The target is an anti-sigma factor antagonist from Actinomadura.

Target sequence: MTSADRPAPPTGLSRERRPGATVVALRGELDMATAPALREALRIALRDPGALVVIDLADVTFCDASGLALLVGTRRRTEREGAAVVLAAPRPHLARLLEISGLDRYFSVHRTVEAAGLAGPGGGSAAA

Starting nanobody, numbered sequentially along the chain: EVQLVESGGGLVQAGGSLRLSCVASGITVEDSPLAWYRQPPGNERDWVATINRVATRYADSVKGRFTVSRDNAKNTLYLQMNSLEPEDTATYYCWDILLKIWGQGTLVTVSS

The two are predicted to dock like this:
Amino acid sequence: MTSADRPAPPTGLSRERRPGATVVALRGELDMATAPALREALRIALRDPGALVVIDLADVTFCDASGLALLVGTRRRTEREGAAVVLAAPRPHLARLLEISGLDRYFSVHRTVEAAGLAGPGGGSAAA
Amino acid sequence: EVQLVESGGGLVQAGGSLRLSCVASGITVEDSPLAWYRQPPGNERDWVATINRVATRYADSVKGRFTVSRDNAKNTLYLQMNSLEPEDTATYYCWDILLKIWGQGTLVTVSS
């Protein structure tokens, strides 16, 4: 039995505080069934987010239009509070979905959480 | 090329004030989410404040004492620091959050 044959990991999130940033790792499926609970969980997790929220997508196994709307709404709410939102580590299928939907230009998307977070002082430009 | 250049640091006695400047080129401060961070000697960088198009946010340790503002005509971000304490001693950096670009920093030393 491969990991592709097992049930998807339970949908949920976990949060890690960093200096001036919050990393939220989403996991499982982002869809119409899961989006309401995830929206509330994100609202709670992103209280007082610092300067930057990194949404870690490495464990997101499925995402449809409801999942994309969840990400857009999260960005809008967080930016109203003065913080920025970036996406990290989408799997290939989600990265393609972001591209097809045009959201790869709306979001700043990074290959890893480390690339999405803080760089050292005097660092160069991030790739566009 | 995008650059951020901080200035205005120096030595000040506790209770004093300083205004730091961050002059930007290659971006527009009005449109960019920007932040101030500081790095105390021997310690990790701490977040100080963030400004975007709609809001500002401050770390609890500086609320009521520090104010972020910008001058769009000069393409400059400011940090007004009042009621300075020795614990505010640090190198202060401005940061373009989305481009991941930091300035080289300006040193603030607060003596007791």
């Amino acid at each position: 039995m491969t990991s592709a044959d097992r049930p998807a990991p339970p949908t949920g999130l976990s949060r890690e505080r960093r200096p001036g940033a919050t990393v939220v790792a989403l996991r499982g499926e982002l869809d119409m069934a899961t989006a309401p609970a995830l929206r509330e969980a994100l609202r709670i997790a992103l209280r007082d987010p610092g300067a930057l929220v990194v949404i870690d997508l490495a464990d997101v196994t499925f995402c449809d239009a409801s999942g994309l709307a969840l990400l857009v709404g999260t960005r809008r709410r967080t930016e109203r509070e003065g913080a920025a939102v970036v996406l990290a580590a989408p799997r290939p299928h989600l990265a393609r979905l972001l591209e097809i939907s045009g959201l790869d230009r709306y979001f700043s998307v990074h290959r890893t959480v480390e690339a999405a977070g803080l760089a050292g002082p005097g660092g160069g430009s991030a790739a566009a | 090329e995008v650059q951020l250049v901080e200035s205005g640091g120096g030595l000040v006695q506790a209770g004093g004030s300083l205004r730091l400047s961050c002059v930007a080129s290659g971006i527009t401060v009005e449109d960019s989410p920007l932040a101030w961070y500081r790095q105390p000697p021997g310690n990790e960088r701490d977040w100080v404040a963030t400004i975007n198009r709609v809001a500002t946010r401050y770390a609890d340790s500086v609320k009521g004492r520090f104010t972020v503002s910008r001058d769009n005509a000069k393409n400059t971000l400011y940090l007004q620091m009042n009621s300075l304490e020795p614990e505010d001693t640090a190198t202060y950096y401005c940061w373009d959050i989305l481009l991941k670009i930091w300035g080289q920093g300006t040193l603030v030393t607060v003596s007791s």

All structures here are computed, and every statement about binding is a prediction from a modeled interface rather than a measurement.

In the first candidate, N52H+R57T, the predicted interaction with the target is weakened relative to the starting design, which remains the reference. Both mutations lie in the binder's CDR2. N52 hydrogen-bonds to the backbone of target E79, while R57 forms a salt bridge with target D48 and a hydrogen bond to the backbone of target E81. Threonine lacks arginine's charge and reach, a plausible cost, but the candidate has no reliable pose in which to check.

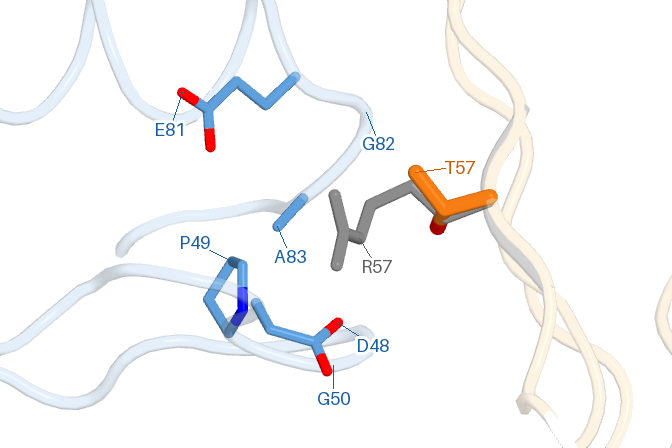
R57T, laid onto the reference pose near target D48, E81 and G82, with the old side chain gray, the new one orange and target residues blue. These views use one predicted model apiece and draw its polar contacts as dashes; the description keeps to bonds found in a majority of the models.

The N52G+A55M variant is predicted to bind the target worse. Glycine removes the amide that bonds to target E79, and methionine adds bulk where CDR2's A55 only grazes target R80, E81 and G82. Either could be responsible, and the placement of the binder is uncertain.

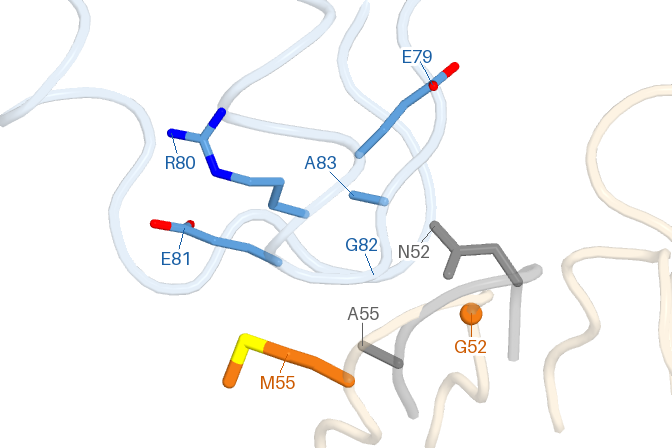
N52G+A55M beside target E79, R80, E81 and G82.

With R57Y+L98I on the binder, predicted binding is down against the reference. Tyrosine is long and can donate a hydrogen bond, but it cannot form a salt bridge with target D48. In CDR3, L98 has only glancing contact with target V86 and S108. The lost charge seems the likelier cause, though no dependable pose confirms it.

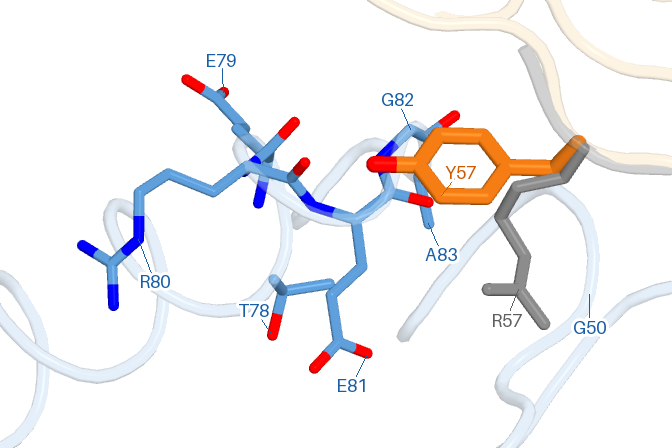
R57Y, laid onto the reference pose near target E79, R80, E81 and G82.

Computed binding by the A55S+L99M variant trails that of the reference. Serine adds a hydroxyl at the fringe of target R80 to G82, and L99 in CDR3 has no lasting target contact to lose. These sparse contacts do not explain the drop, and the new pose is unresolved.

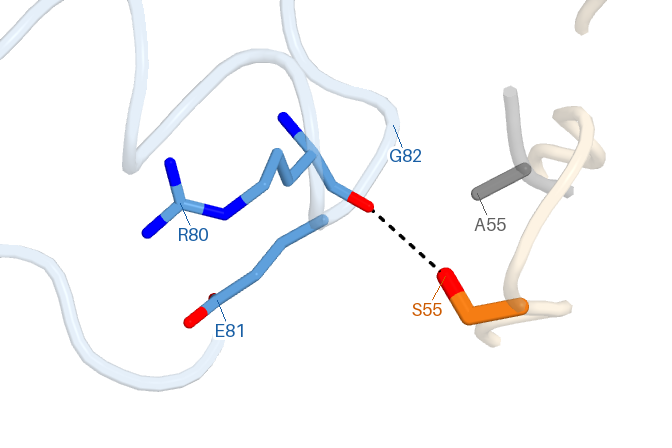
A55S beside target R80, E81 and G82.

After V54I+L98M, predicted binding deteriorates. The binder's V54, in CDR2, rests against target R80, and L98 skims target V86 and S108. Both replacements remain hydrophobic, yet the model cannot place the binder with confidence. Conservative chemistry is evidently no guarantee here.

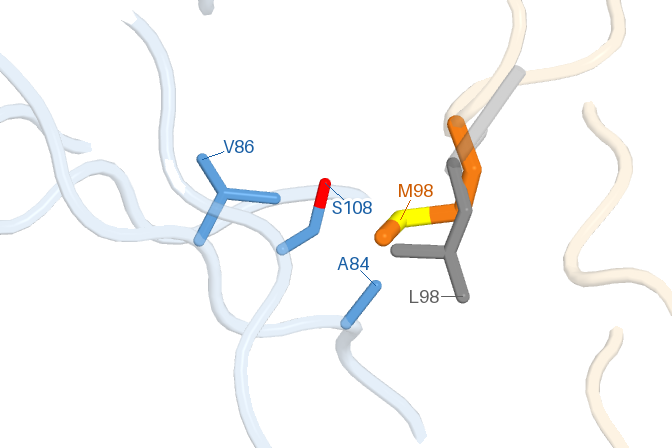
L98M near target A84, V86 and S108.

In the A35G+I97M variant, the modeled interaction is weakened. A35 in CDR1 just brushes target A51, while I97 in CDR3 sits against a hydrophobic patch of target A51, L52 and A84. Trading a branched side chain for flexible methionine may loosen that fit, and glycine may loosen the binder's own strand. No firm pose emerges to distinguish the two.

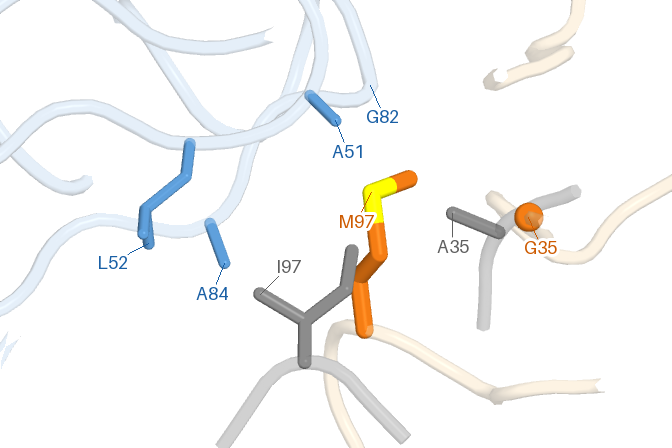
A35G+I97M near target A51, L52 and A84.

The N52A+I97N variant is expected to bind worse than the reference. Alanine cannot keep the side-chain hydrogen bond to target E79, and asparagine brings a polar amide to the nonpolar patch around target L52. Both look unfavorable, although that is an inference without a trustworthy pose.

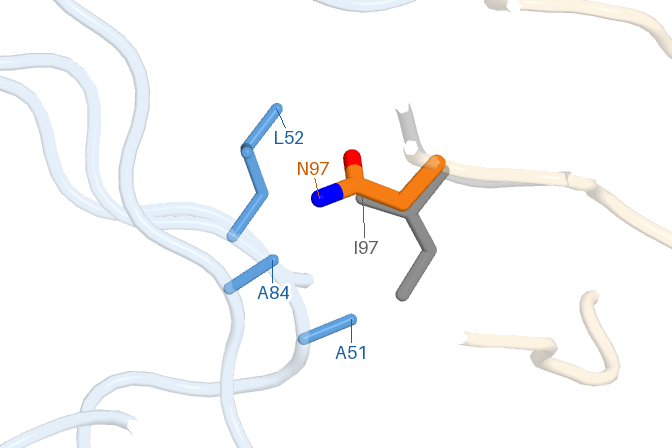
I97N, laid onto the reference pose near target A51, L52 and A84.

N52K+I101Q takes predicted binding down as well. Lysine might seem a natural partner for target E79, but the binder's N52 bonds to that residue's backbone, where length and geometry probably count for more than charge. I101 in CDR3 makes only faint contact with target S125. The pose is again uncertain, and the starting design is still the reference.

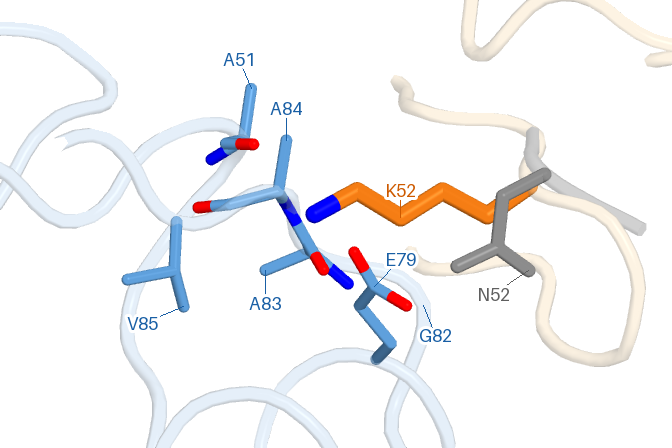
N52K, laid onto the reference pose near target E79, G82 and A84.

Predicted binding by the P33H+I97V variant far surpasses that of the reference. In CDR1, P33 has no stable target contact, whereas H33 lies against target E79 and A84. V97 keeps the contact with target L52 but gives up A51 and A84, and the binder's framework Y37 gains a hydrogen bond to the backbone of target P19. Histidine may fill unused space while valine preserves a branched hydrophobic contact, but their contributions cannot be separated. Both mutations carry forward in the new reference.

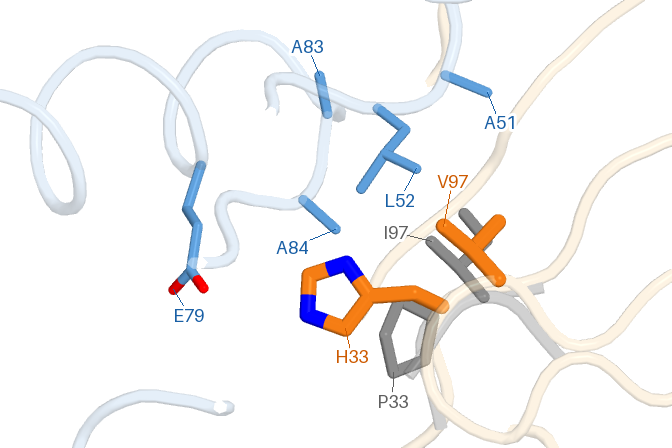
P33H+I97V against target A51, L52, E79 and A84.

After I51N+N52L, computed binding deteriorates sharply from this stronger reference. The binder's N52 now touches target G82 as well as bonding to the E79 backbone, and leucine offers similar size without the polar group. I51 in CDR2 has no persistent target contact, so any effect there may act through the binder's fold. The candidate yields no credible pose.

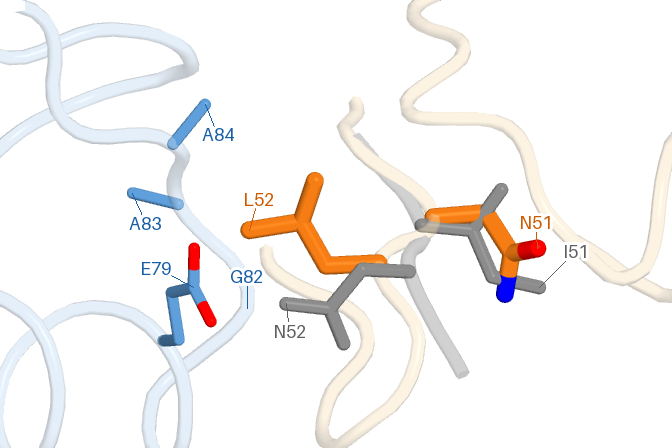
I51N+N52L, laid onto the reference pose near target E79, G82 and A84.

In the N52P+R57L variant, the predicted interaction is greatly weakened. In the reference, R57 pairs with target D48, bonds to the backbone of target G50 and lies along P49, E81 and G82. Leucine could supply only nonpolar contact, while proline removes the amide at binder position 52 and constrains the loop. The pose is unsettled, but losing two polar anchors would fit the result.

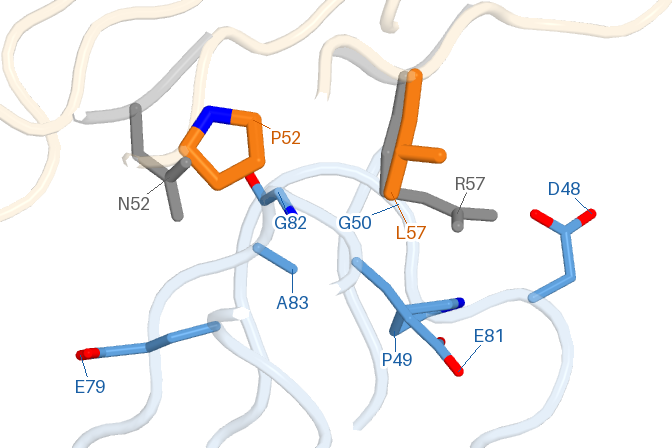
N52P+R57L, laid onto the reference pose near target D48, G50, E79 and E81.

The N52L+V54T variant is predicted to bind far worse. Leucine again forfeits the hydrogen bond to target E79, and threonine makes the contact with target R80 more polar. No reliable pose results. N52L has now fared badly with two different partners, which casts suspicion on it without isolating it.

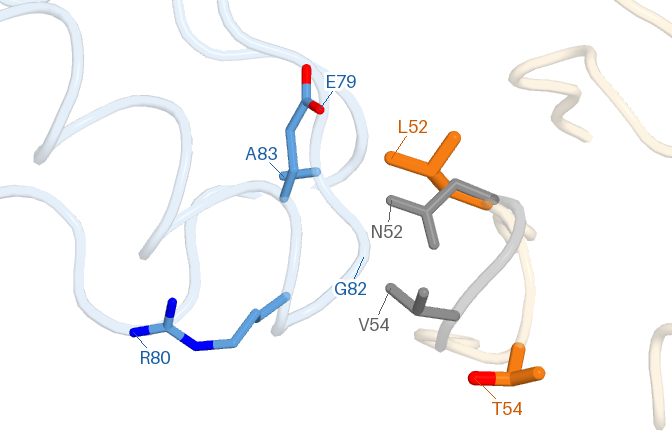
N52L+V54T beside target E79, R80 and G82.

With W95F+K100L on the binder, predicted binding is far down. These CDR3 residues meet the target's C-terminal stretch: W95 covers target L118, and K100 hydrogen-bonds to the backbone of target A116 and G117. A smaller ring and the loss of lysine's amine could each loosen that hold, though the model finds no convincing arrangement to inspect.

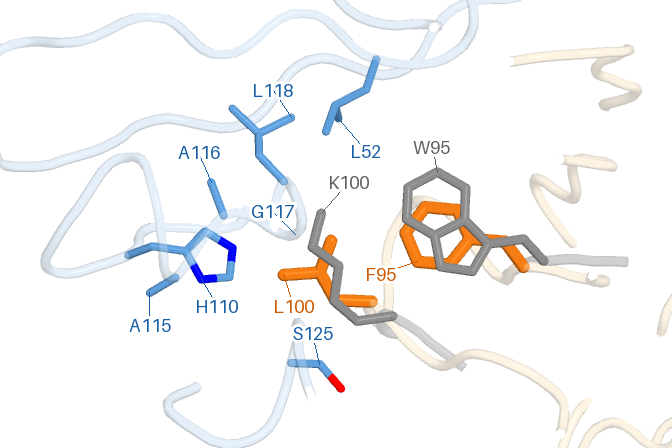
W95F+K100L near target A116, G117 and L118.

Modeled binding by the A55N+L98F variant trails the reference by a wide margin. In the reference, the binder's A55 sits against target E81 and its L98 against target A84. Both replacements are bulkier and may crowd these contacts, a tentative reading given the uncertain pose.

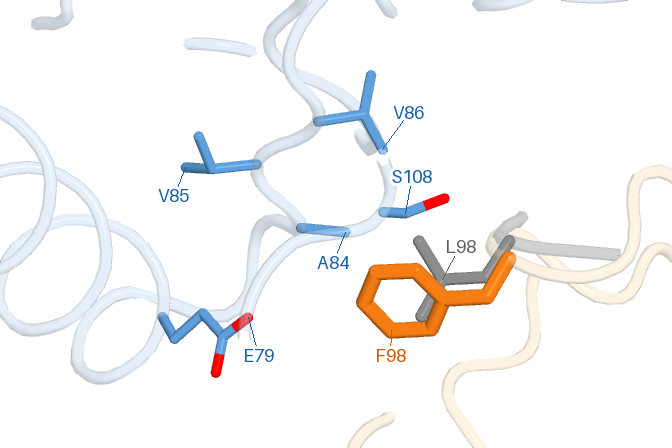
L98F near target A84, V86 and S108.

After T50A+R57G, predicted binding deteriorates steeply. Alanine trims the side chain with which CDR2's T50 meets target A51, and glycine removes the entire arginine, including its salt bridge to target D48. The binder cannot be placed reliably. Every replacement of R57 has accompanied a loss, although always alongside a second mutation.

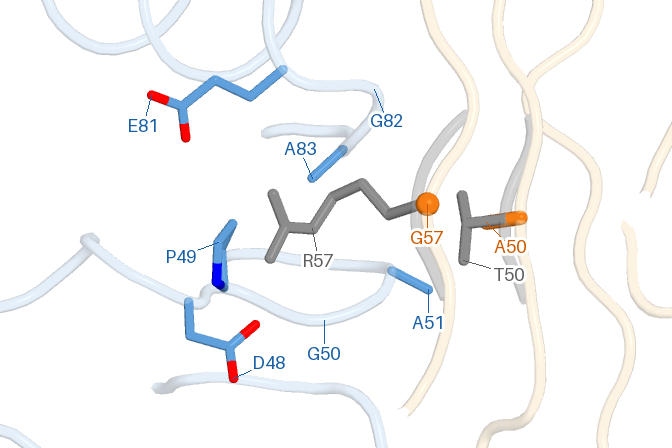
T50A+R57G, laid onto the reference pose near target D48, G50, A51 and E81.

In the V54Y+T56A variant, the predicted interaction is strengthened. V54 contacts only target R80, while Y54 spans both E79 and R80. A broad ring may cover these long side chains better than valine, isoleucine or threonine can. Also in CDR2, T56 only grazes target E81, and A56 has no consistent contact. The gain comes even though the binder's Y37 loses its hydrogen bonds to the backbone of target P19 and G20. Tyrosine is the more apparent explanation but is not tested alone, and both mutations enter the reference.

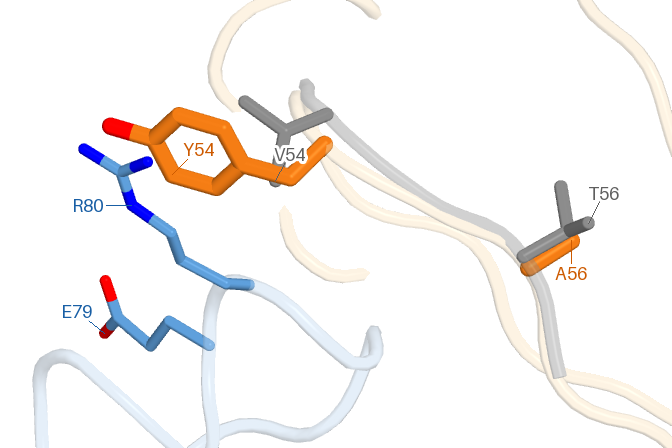
V54Y+T56A beside target E79 and R80.

The L98I+L99G variant is predicted to bind the target better. I98 rests on target A84 just as L98 does, and neither L99 nor G99 makes a sustained target contact, so the contacts leave the gain unexplained. Glycine may let CDR3 turn more comfortably. L98I appeared earlier in a losing pair with R57Y, a reminder that a pair's outcome need not apply to each member. Both mutations are kept.

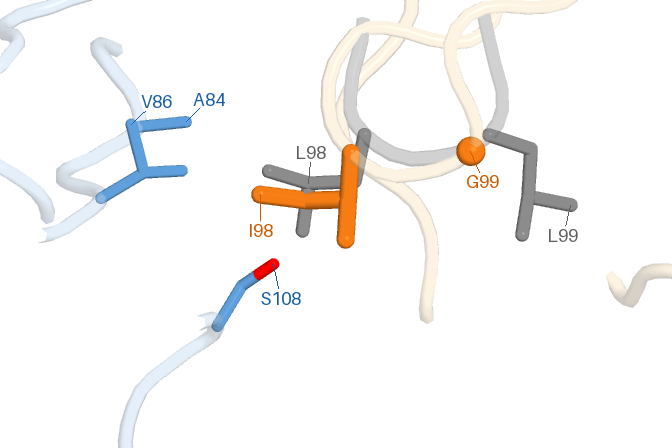
L98I+L99G near target A84, V86 and S108.

This last candidate is the best overall, carrying P33H+V54Y+T56A+I97V+L98I+L99G. It has a confidently modeled interface and is predicted to bind far better than the starting design. In its model, the binder's H33 hydrogen-bonds to target E79, and Y37 again bonds to the backbone of target P19.

Final sequence: EVQLVESGGGLVQAGGSLRLSCVASGITVEDSHLAWYRQPPGNERDWVATINRYAARYADSVKGRFTVSRDNAKNTLYLQMNSLEPEDTATYYCWDVIGKIWGQGTLVTVSS

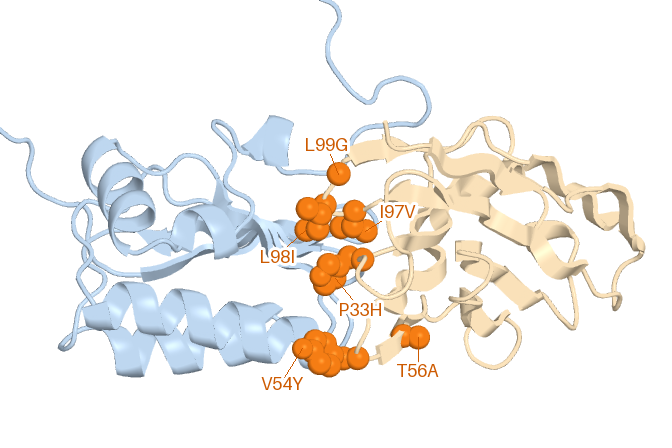
The final complex, with the target pale blue, the binder pale orange and side chains that differ from the start as orange spheres.

The predictions favor a binder that grips target E79 to G82 with precisely placed polar groups. That means a short amide at binder position 52 for the E79 backbone, and arginine at 57 for target D48 and the G50 and E81 backbones. Around those anchors, they favor histidine at 33 against target E79 and A84, tyrosine at 54 across target E79 and R80, and a small alanine at 55 against target E81.

On the nonpolar surface, the models favor compact branched residues at binder positions 97 and 98, facing target L52 and A84, with glycine at 99. T50 and framework W47 meet target A51. The binder's Y37, W95 and W102 surround target L118, while its K100 bonds to the backbone of target A116.

The predictions argue against replacing the binder's N52 or R57, enlarging A55, putting methionine or asparagine at 97, putting methionine or phenylalanine at 98, or giving up W95 and K100 together. Because every candidate changes two positions, these preferences are inferred from pairs, with the most repeated support for keeping N52 and R57.